The binder covered a surface of the bacterial 8-oxo-dGTP diphosphatase MutX formed by a short helical stretch, the loop and helix that follow it, and neighboring strands near the C terminus. Every structure and binding outcome described here was computed, and none was measured.

Target sequence: MKLATLCYIKKDGKTLMLHRIKKEKDYHKGKWNGVGGKFEPLESPEDCVKREVLEETGLNIINPRLRGMITFPMFDGEDDWYTFIFTAEEFSGNIKECSEGELHWIEDEKIMDLNLWDGDRVFLNWINGDKIFSAKFIYENKEFKDYKVIFY

Starting sequence of the 68-residue minibinder: DEALAARLDSLFRIAEIMGRAARRSGDEEDMRYFRAFAASFRKYIEEKAKGNPELREEYLRRLRELLQ

The two are predicted to dock like this:
């Protein structure tokens, strides 16, 4: 079982996206993701997302907003993944090089062109809404098959 | 054009999944997100396939059918 966060940092109609291209062994290789990573011991989701964003981007996000949680049963064929989804519109600091890939500010209307996980194309519509979502996303061999969602 | 067709197939399959999930749940929020995705996908088809009318019309027709 894996616990993780993802953060979509927004600025002037753009979202900071991570192109996963720097590590040889990366299940996400070639994908464009939000910024995030796995929990460390004793962390809340907010602790994790702030730490991971700082480590990966050099940015200090301010008042990250929880948008929802997604369960990915056996996402990588080994573990169930539980991922907390955040947005952040306020931050300080300057972007630094990321060891996991290249960081790019992508215009929101062009995100559909990116090589995303197909399920991300679904939940990225939800992160701008007013309700917190709880969803289960089914992947089989990297292929998105189905989902169920509840909006609170 | 083969790469574009593959991308359009992938996006259409996602629209199918969203439509099925929304109709299964009967939830207005799910249906609203499905329709919003479909609207964005229509714009994507029109932009990316503007140089290939046959491909554009094929996917626009299939998307209209999905929305019915």
């Amino acid at each position: 079982m894996k616990l993780a966060t993802l953060c979509y940092i927004k600025k002037d109609g753009k979202t900071l996206m991570l192109h996963r291209i720097k590590k040889e062994k990366d299940y996400h290789k070639g994908k464009w993701n939000g910024v995030g990573g796995k929990f460390e011991p004793l962390e809340s989701p907010e602790d994790c997302v702030k730490r991971e964003v700082l480590e990966e981007t050099g940015l200090n996000i301010i008042n990250p907003r929880l948008r929802g949680m997604i369960t990915f049963p056996m996402f990588d064929g080994e573990d169930d993944w539980y991922t907390f989804i955040f947005t952040a519109e306020e931050f300080s600091g300057n972007i630094k090089e990321c060891s996991e890939g290249e960081l790019h500010w992508i215009e929101d209307e062009k995100i559909m062109d990116l090589n995303l996980w197909d399920g991300d194309r679904v939940f990225l519509n939800w992160i701008n809404g007013d309700k917190i979502f709880s969803a289960k996303f089914i992947y089989e061999n990297k292929e998105f098959k189905d989902y169920k969602v509840i909006f609170y | 054009d083969e790469a574009l067709a593959a991308r359009l197939d992938s996006l259409f399959r996602i629209a199918e999944i969203m439509g099925r999930a929304a109709r299964r749940s009967g939830d207005e929020e799910d249906m609203r997100y499905f329709r919003a995705f479909a609207a964005s996908f229509r714009k994507y088809i029109e932009e990316k396939a503007k140089g290939n009318p046959e491909l554009r019309e094929e996917y626009l027709r299939r998307l209209r059918e999905l929305l019915q």

In the starting model, binder helix 1 ran from target L114, past D118, R121 and V122, to the strand residues E143 to Y147. Binder helix 2 reached target M112 and D113 at one end, and N125, W126 and F151 at the other. Each variant was made from the best design so far and compared with it. All mutations were in the binder.

Variant 1 combined R to L at position 7, L to H at 11, I to L at 17 and R to N at 20. According to the model, these mutations greatly diminished binding. R7 had hydrogen-bonded to the backbone of target L114, L11 had rested on target M112 and R121, and I17 had lain along the target strand, which R20 only grazed. No reliable complex emerged, so the loss could not be traced to one mutation.

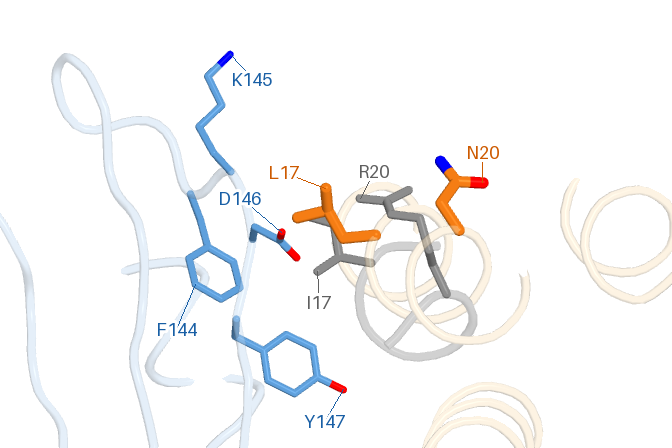
I to L at 17 and R to N at 20 beside target F144 to Y147, with old side chains gray, new ones orange and target residues blue. These views use one predicted model apiece and draw its polar contacts as dashes; the text follows the consensus of the predictions, so the two can differ.

In variant 2, with A to G at position 21, Y to S at 33, S to L at 40 and Y to V at 44, predicted recognition of the target was far poorer, and the binding mode was uncertain. Y33 had covered target N125, W126 and F151, while Y44 had met target M112 and D113. Removing both rings probably cost much contact surface, and glycine may have loosened helix 1.

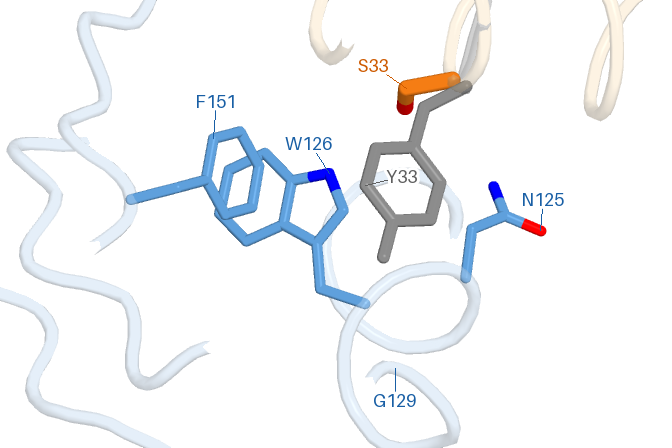
Y to S at 33, superimposed on the earlier pose, near target N125, W126 and F151.

For variant 3, Y to H at position 33 alone, the computed binding outlook was strongly negative. Histidine still met target W126 and F151 but no longer reached N125, and a new salt bridge from binder E29 to target K131 did not compensate. The smaller, more polar ring presumably covered this aromatic patch less well.

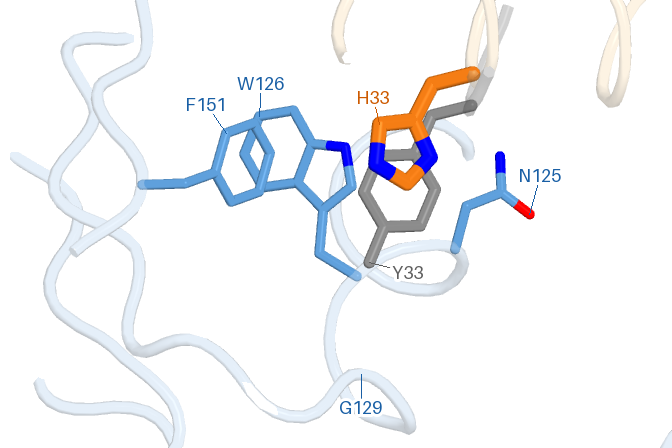
Y to H at 33 near target N125, W126 and F151.

Following R to E at position 7, L to N at 11, E to Q at 29 and S to D at 40 in variant 4, the complex was predicted to be much less stable and had no well-defined geometry. Unlike arginine, a glutamate side chain could not donate a hydrogen bond to the target backbone, and asparagine was a polar substitute for a leucine lying on target M112. Either may have contributed.

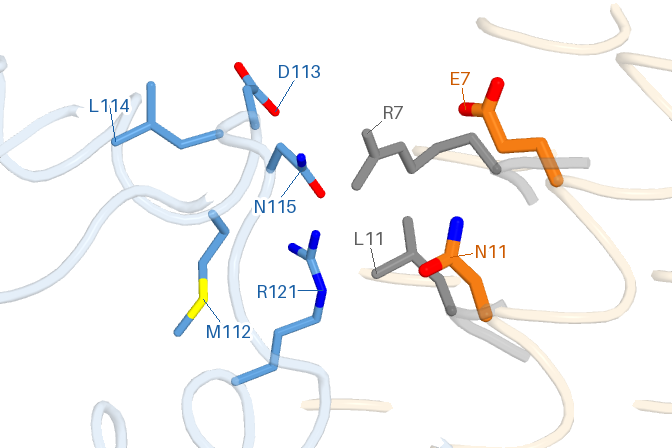
R to E at 7 and L to N at 11 near target M112 to N115 and R121.

Carrying only I to K at position 14, variant 5 was expected to bind far more weakly, and the model could not place it reliably. I14 had sat against target D118 and R121. Although lysine might seem a partner for the aspartate, it probably put too long a side chain, and a positive charge, beside the arginine.

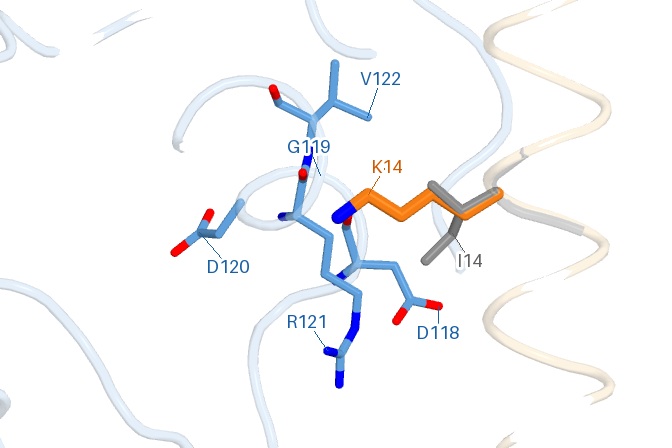
I to K at 14, superimposed on the earlier pose, near target D118, R121 and V122.

Variant 6 paired R to Y at position 7 with F to Q at 37, which the model suggested would sharply reduce binding. The binder adopted a different pose, with Y7 against target L3 and Q37 hydrogen-bonded to target Y82. The original bond from R7 to the target backbone was gone, and the new contacts appeared to be a poor substitute for the old interface.

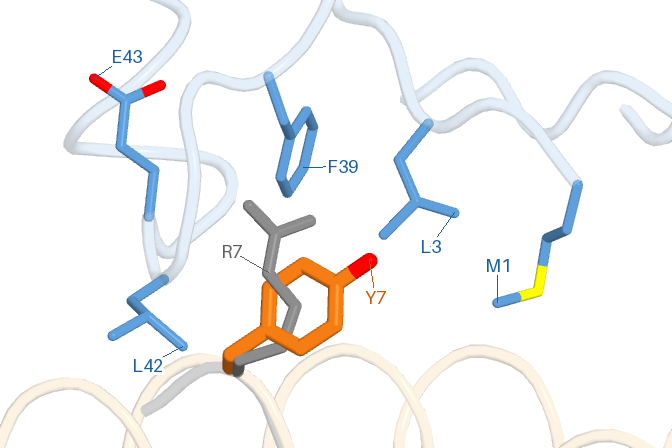
R to Y at 7, with the old binder superimposed on the new pose, near target M1, L3, F39, L42 and E43.

In variant 7, with I to M at position 14 and D to E at 30, modelled recognition was much worse and no dependable pose was found. D30 had only brushed target V149 and F151, whereas I14 was central. Methionine was therefore the likelier cause, being nonpolar but longer and more flexible, although it was not tested alone.

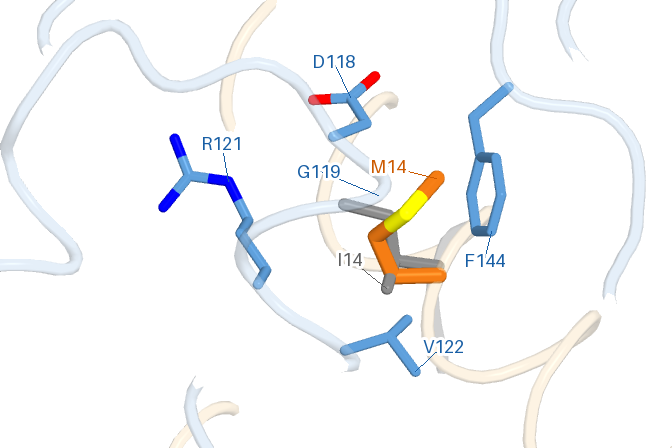
I to M at 14 near target D118, R121, V122 and F144.

For variant 8, A to S at position 21, the predicted outlook was positive, and it became the best design so far. Serine lay against target Y147 as alanine had. Elsewhere, binder R20 gained a salt bridge to target D146, I17 reached the same aspartate, and E29 settled against target K131. Binder L11 and Y44 lost their packing on target M112, and Y44 its hydrogen bond to D113. The benefit may have come from a small shift toward the strands.

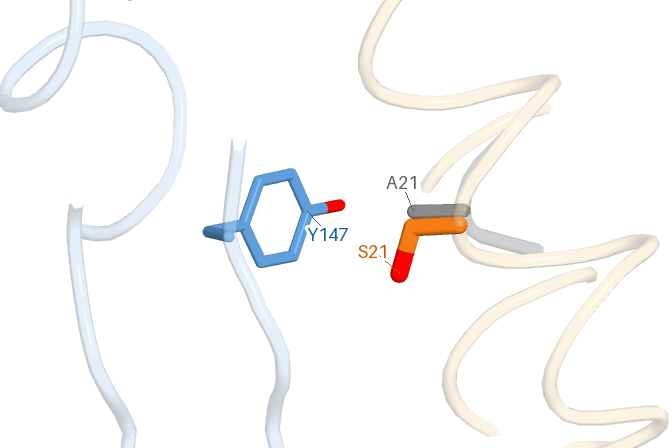
A to S at 21 beside target Y147.

Following R to Y at position 24 in variant 9, the complex was computed to be less stable. R24 had formed a salt bridge with target D146 and a hydrogen bond to the backbone of Y147. Tyrosine kept neither and merely skimmed target K148. Binder Y44 returned to target M112, but this apparently did not offset the lost polar anchor.

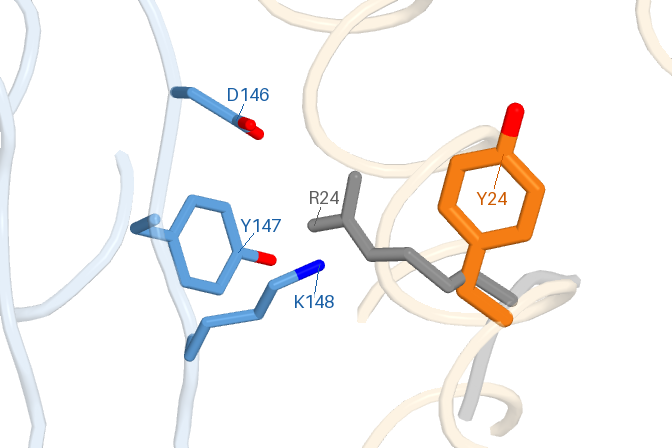
R to Y at 24 near target D146, Y147 and K148.

Carrying S to K at position 10, I to S at 17, M to Y at 18 and S to F at 21, variant 10 had a far weaker predicted interaction and no trustworthy pose. S10 had hydrogen-bonded to target D118, and the other three residues had all touched target Y147. Shrinking I17 while adding two rings plausibly left a gap in one place and crowding in another.

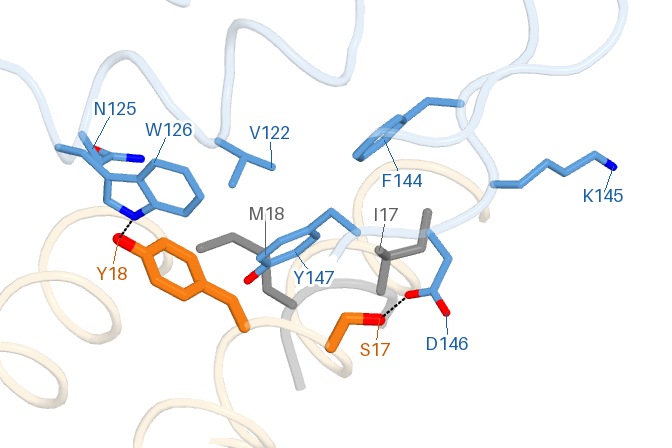
I to S at 17 and M to Y at 18 near target V122, W126 and F144 to Y147.

Variant 11 introduced R to H at position 7, I to V at 14, E to Q at 16 and Y to F at 59. The model indicated greatly diminished binding. H7 bonded to the backbone of target M112, where R7 had by then been using D113. V14 kept the isoleucine's contacts, and positions 16 and 59 stayed off the interface. Binder R24 and D30 lost hydrogen bonds to target Y147, while S21 gained one and Y44 rejoined target D113. These exchanges did not clearly explain so large a loss.

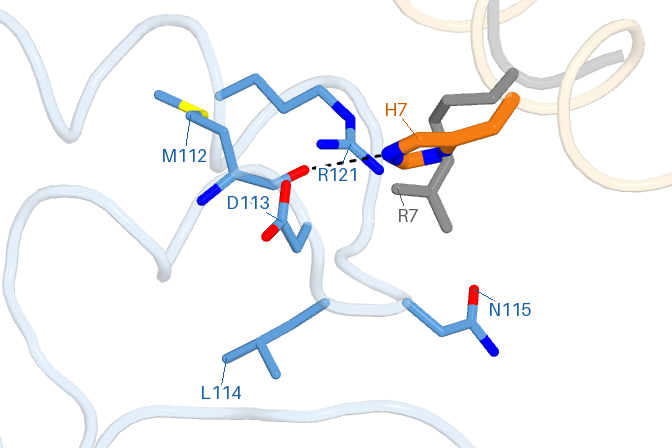
R to H at 7 near target M112 to N115 and R121.

In variant 12, with E to K at position 29 and D to P at 30, predicted recognition was far poorer. K29 still lay against target K131 and F151, but like charges replaced the salt bridge to K131. P30 touched target F151, lacked the aspartate's hydrogen bond to Y147 and may have strained helix 2. Binder M18 also left target Y147, and R20 lost its salt bridge to D146.

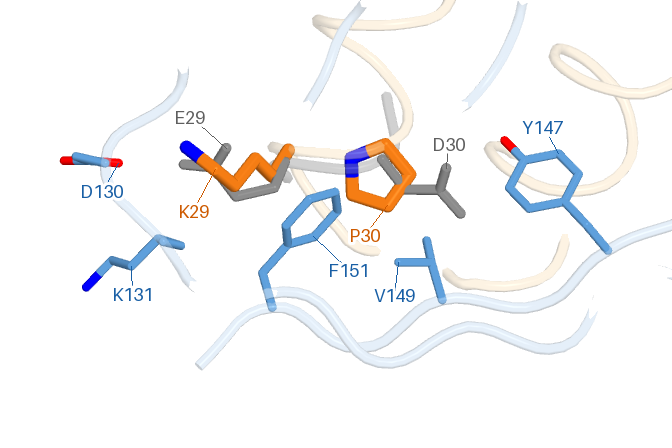
E to K at 29 and D to P at 30 near target K131, Y147, V149 and F151.

For variant 13, I to H at position 14, the modelled outlook was strongly negative, with no convincing bound arrangement. Together with the lysine and methionine variants, this suggested that the space against target D118 and R121 poorly accommodated side chains reaching farther than isoleucine.

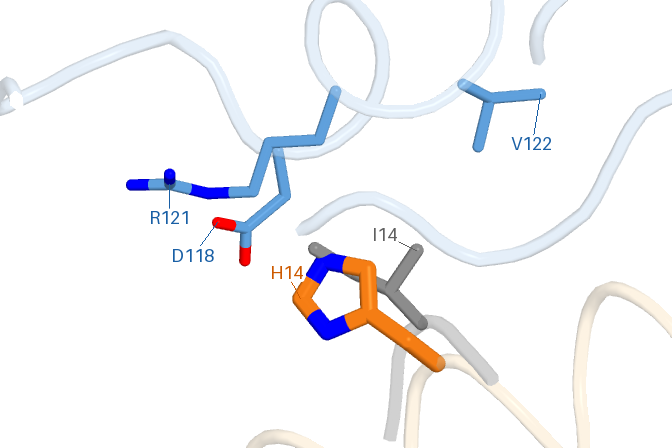
I to H at 14 near target D118, R121 and V122.

Following S to Y at position 10, R to Q at 24, F to L at 37 and Y to Q at 44 in variant 14, the complex was expected to be much less stable, and its structure was uncertain. A bulky ring replaced the serine bonded to target D118, the charge facing D146 disappeared, and the rings near target M112 and D113 were removed. Their separate effects could not be resolved.

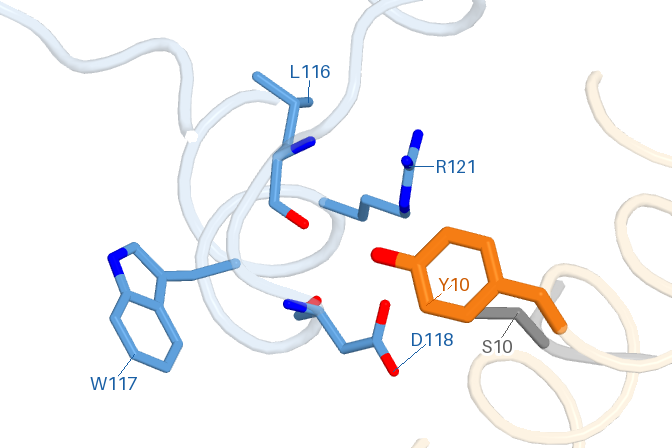
S to Y at 10, superimposed on the earlier pose, near target W117, D118 and R121.

Carrying R to E at position 20, D to N at 27, F to I at 37 and K to M at 48, variant 15 was predicted to bind far more weakly, again without a reliable pose. R20 and K48 had formed salt bridges with target D146 and D113, respectively. Reversing one charge and removing the other probably disfavored these acidic sites, and the ring against target M112 was lost too.

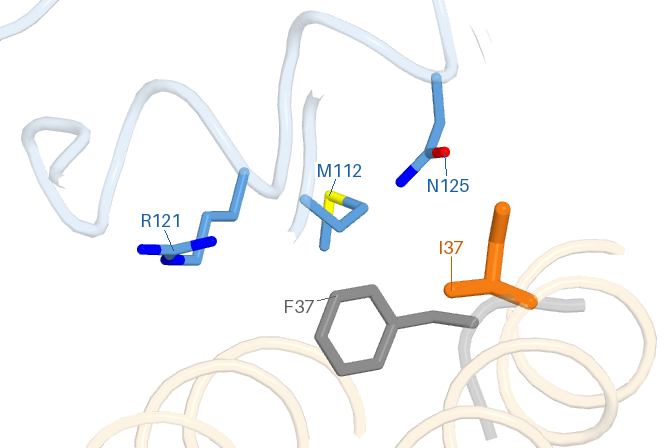
F to I at 37, superimposed on the earlier pose, near target M112, R121 and N125.

Variant 16 combined I to V at position 14 with F to Y at 37. The model pointed to enhanced binding, and this became the best design so far. V14 stayed against target D118 and R121, and Y37 against M112. Binder L11 and Y44 regained target M112, and Y44 its hydrogen bond to D113. That end of the interface seemed to sit more closely, but neither mutation could be credited alone, and V14 had also been present in the much poorer variant 11.

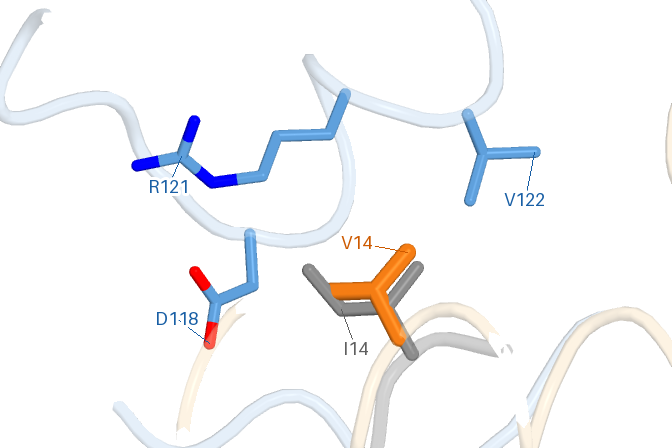
I to V at 14 near target D118, R121 and V122.

In variant 17, with R to Y at position 7, L to D at 11, M to L at 18 and E to N at 29, computed recognition was far worse and the binder's placement was unresolved. Aspartate put a charge where L11 had covered target M112, a likely penalty. The arginine bonded to the backbone of target D113, the methionine spanning V122 and Y147, and the glutamate paired with K131 were all replaced as well.

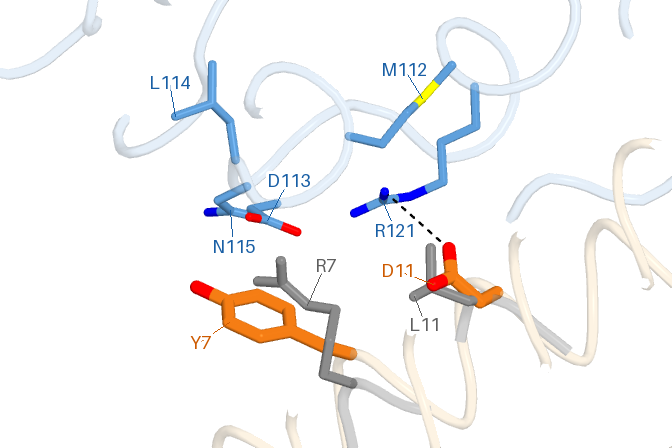
R to Y at 7 and L to D at 11 near target M112 to N115 and R121.

For variant 18, with R to K at position 7, D to E at 30, A to E at 36 and S to D at 40, the predicted outlook was positive, making it the best design so far. K7 hydrogen-bonded to the backbones of target M112, D113 and L114, although it remained near the like-charged R121. E30 traded a hydrogen bond to target Y147 for packing on V149. E36 made no lasting contact, D40 grazed target M112 and N125, and I17 lost contact with target D146. Lysine's fit to the backbone carbonyls was a plausible source of the gain, but was not isolated.

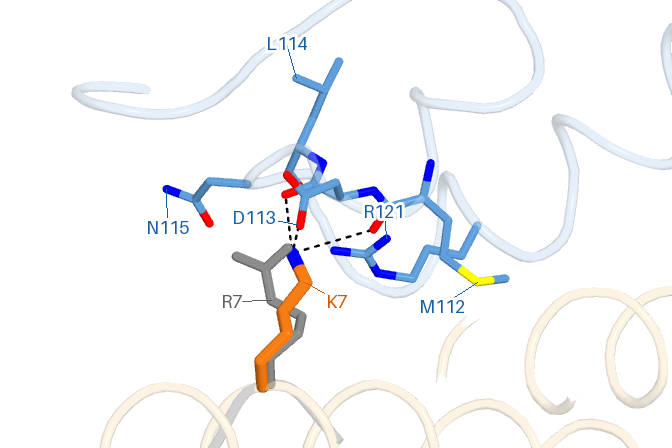
R to K at 7 near target M112 to N115 and R121.

Variant 18 was the best design overall, with a confidently modelled interface and far better predicted binding than the start. It retained S21 from variant 8, V14 and Y37 from variant 16, and its own K7, E30, E36 and D40.

Final sequence: DEALAAKLDSLFRVAEIMGRSARRSGDEEEMRYFREYAADFRKYIEEKAKGNPELREEYLRRLRELLQ

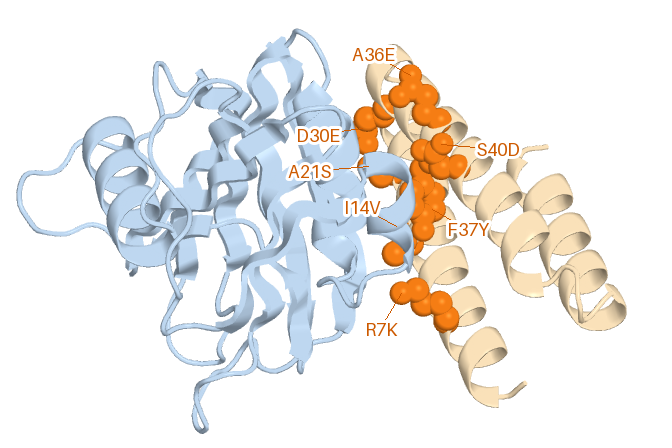
The final complex, with the target pale blue, the binder pale orange and side chains that differ from the start as orange spheres.

Overall, the predictions favored a compact, largely nonpolar face on binder helix 1: valine or isoleucine at 14 against target D118 and R121, with L11, I17 and M18 covering target M112, V122 and the strand around Y147. Small hydroxyl-bearing residues suited position 10, facing target D118, and position 21, facing Y147. On helix 2, they favored tyrosine at 33 over target N125, W126 and F151, and aromatic rings at 37 and 44 around M112. The preferred charges were lysine or arginine at 7 for the backbone of target M112 to L114, arginines at 20 and 24 for D146, and glutamate at 29 for K131.

Single mutations argued most directly against lysine or histidine at 14, histidine at 33 and tyrosine in place of R24. Combined mutations also suggested avoiding polar residues at 11, bulky rings at 10 and 21, reversed charges at 20 and 29, and proline at 30, though none of these was tested alone.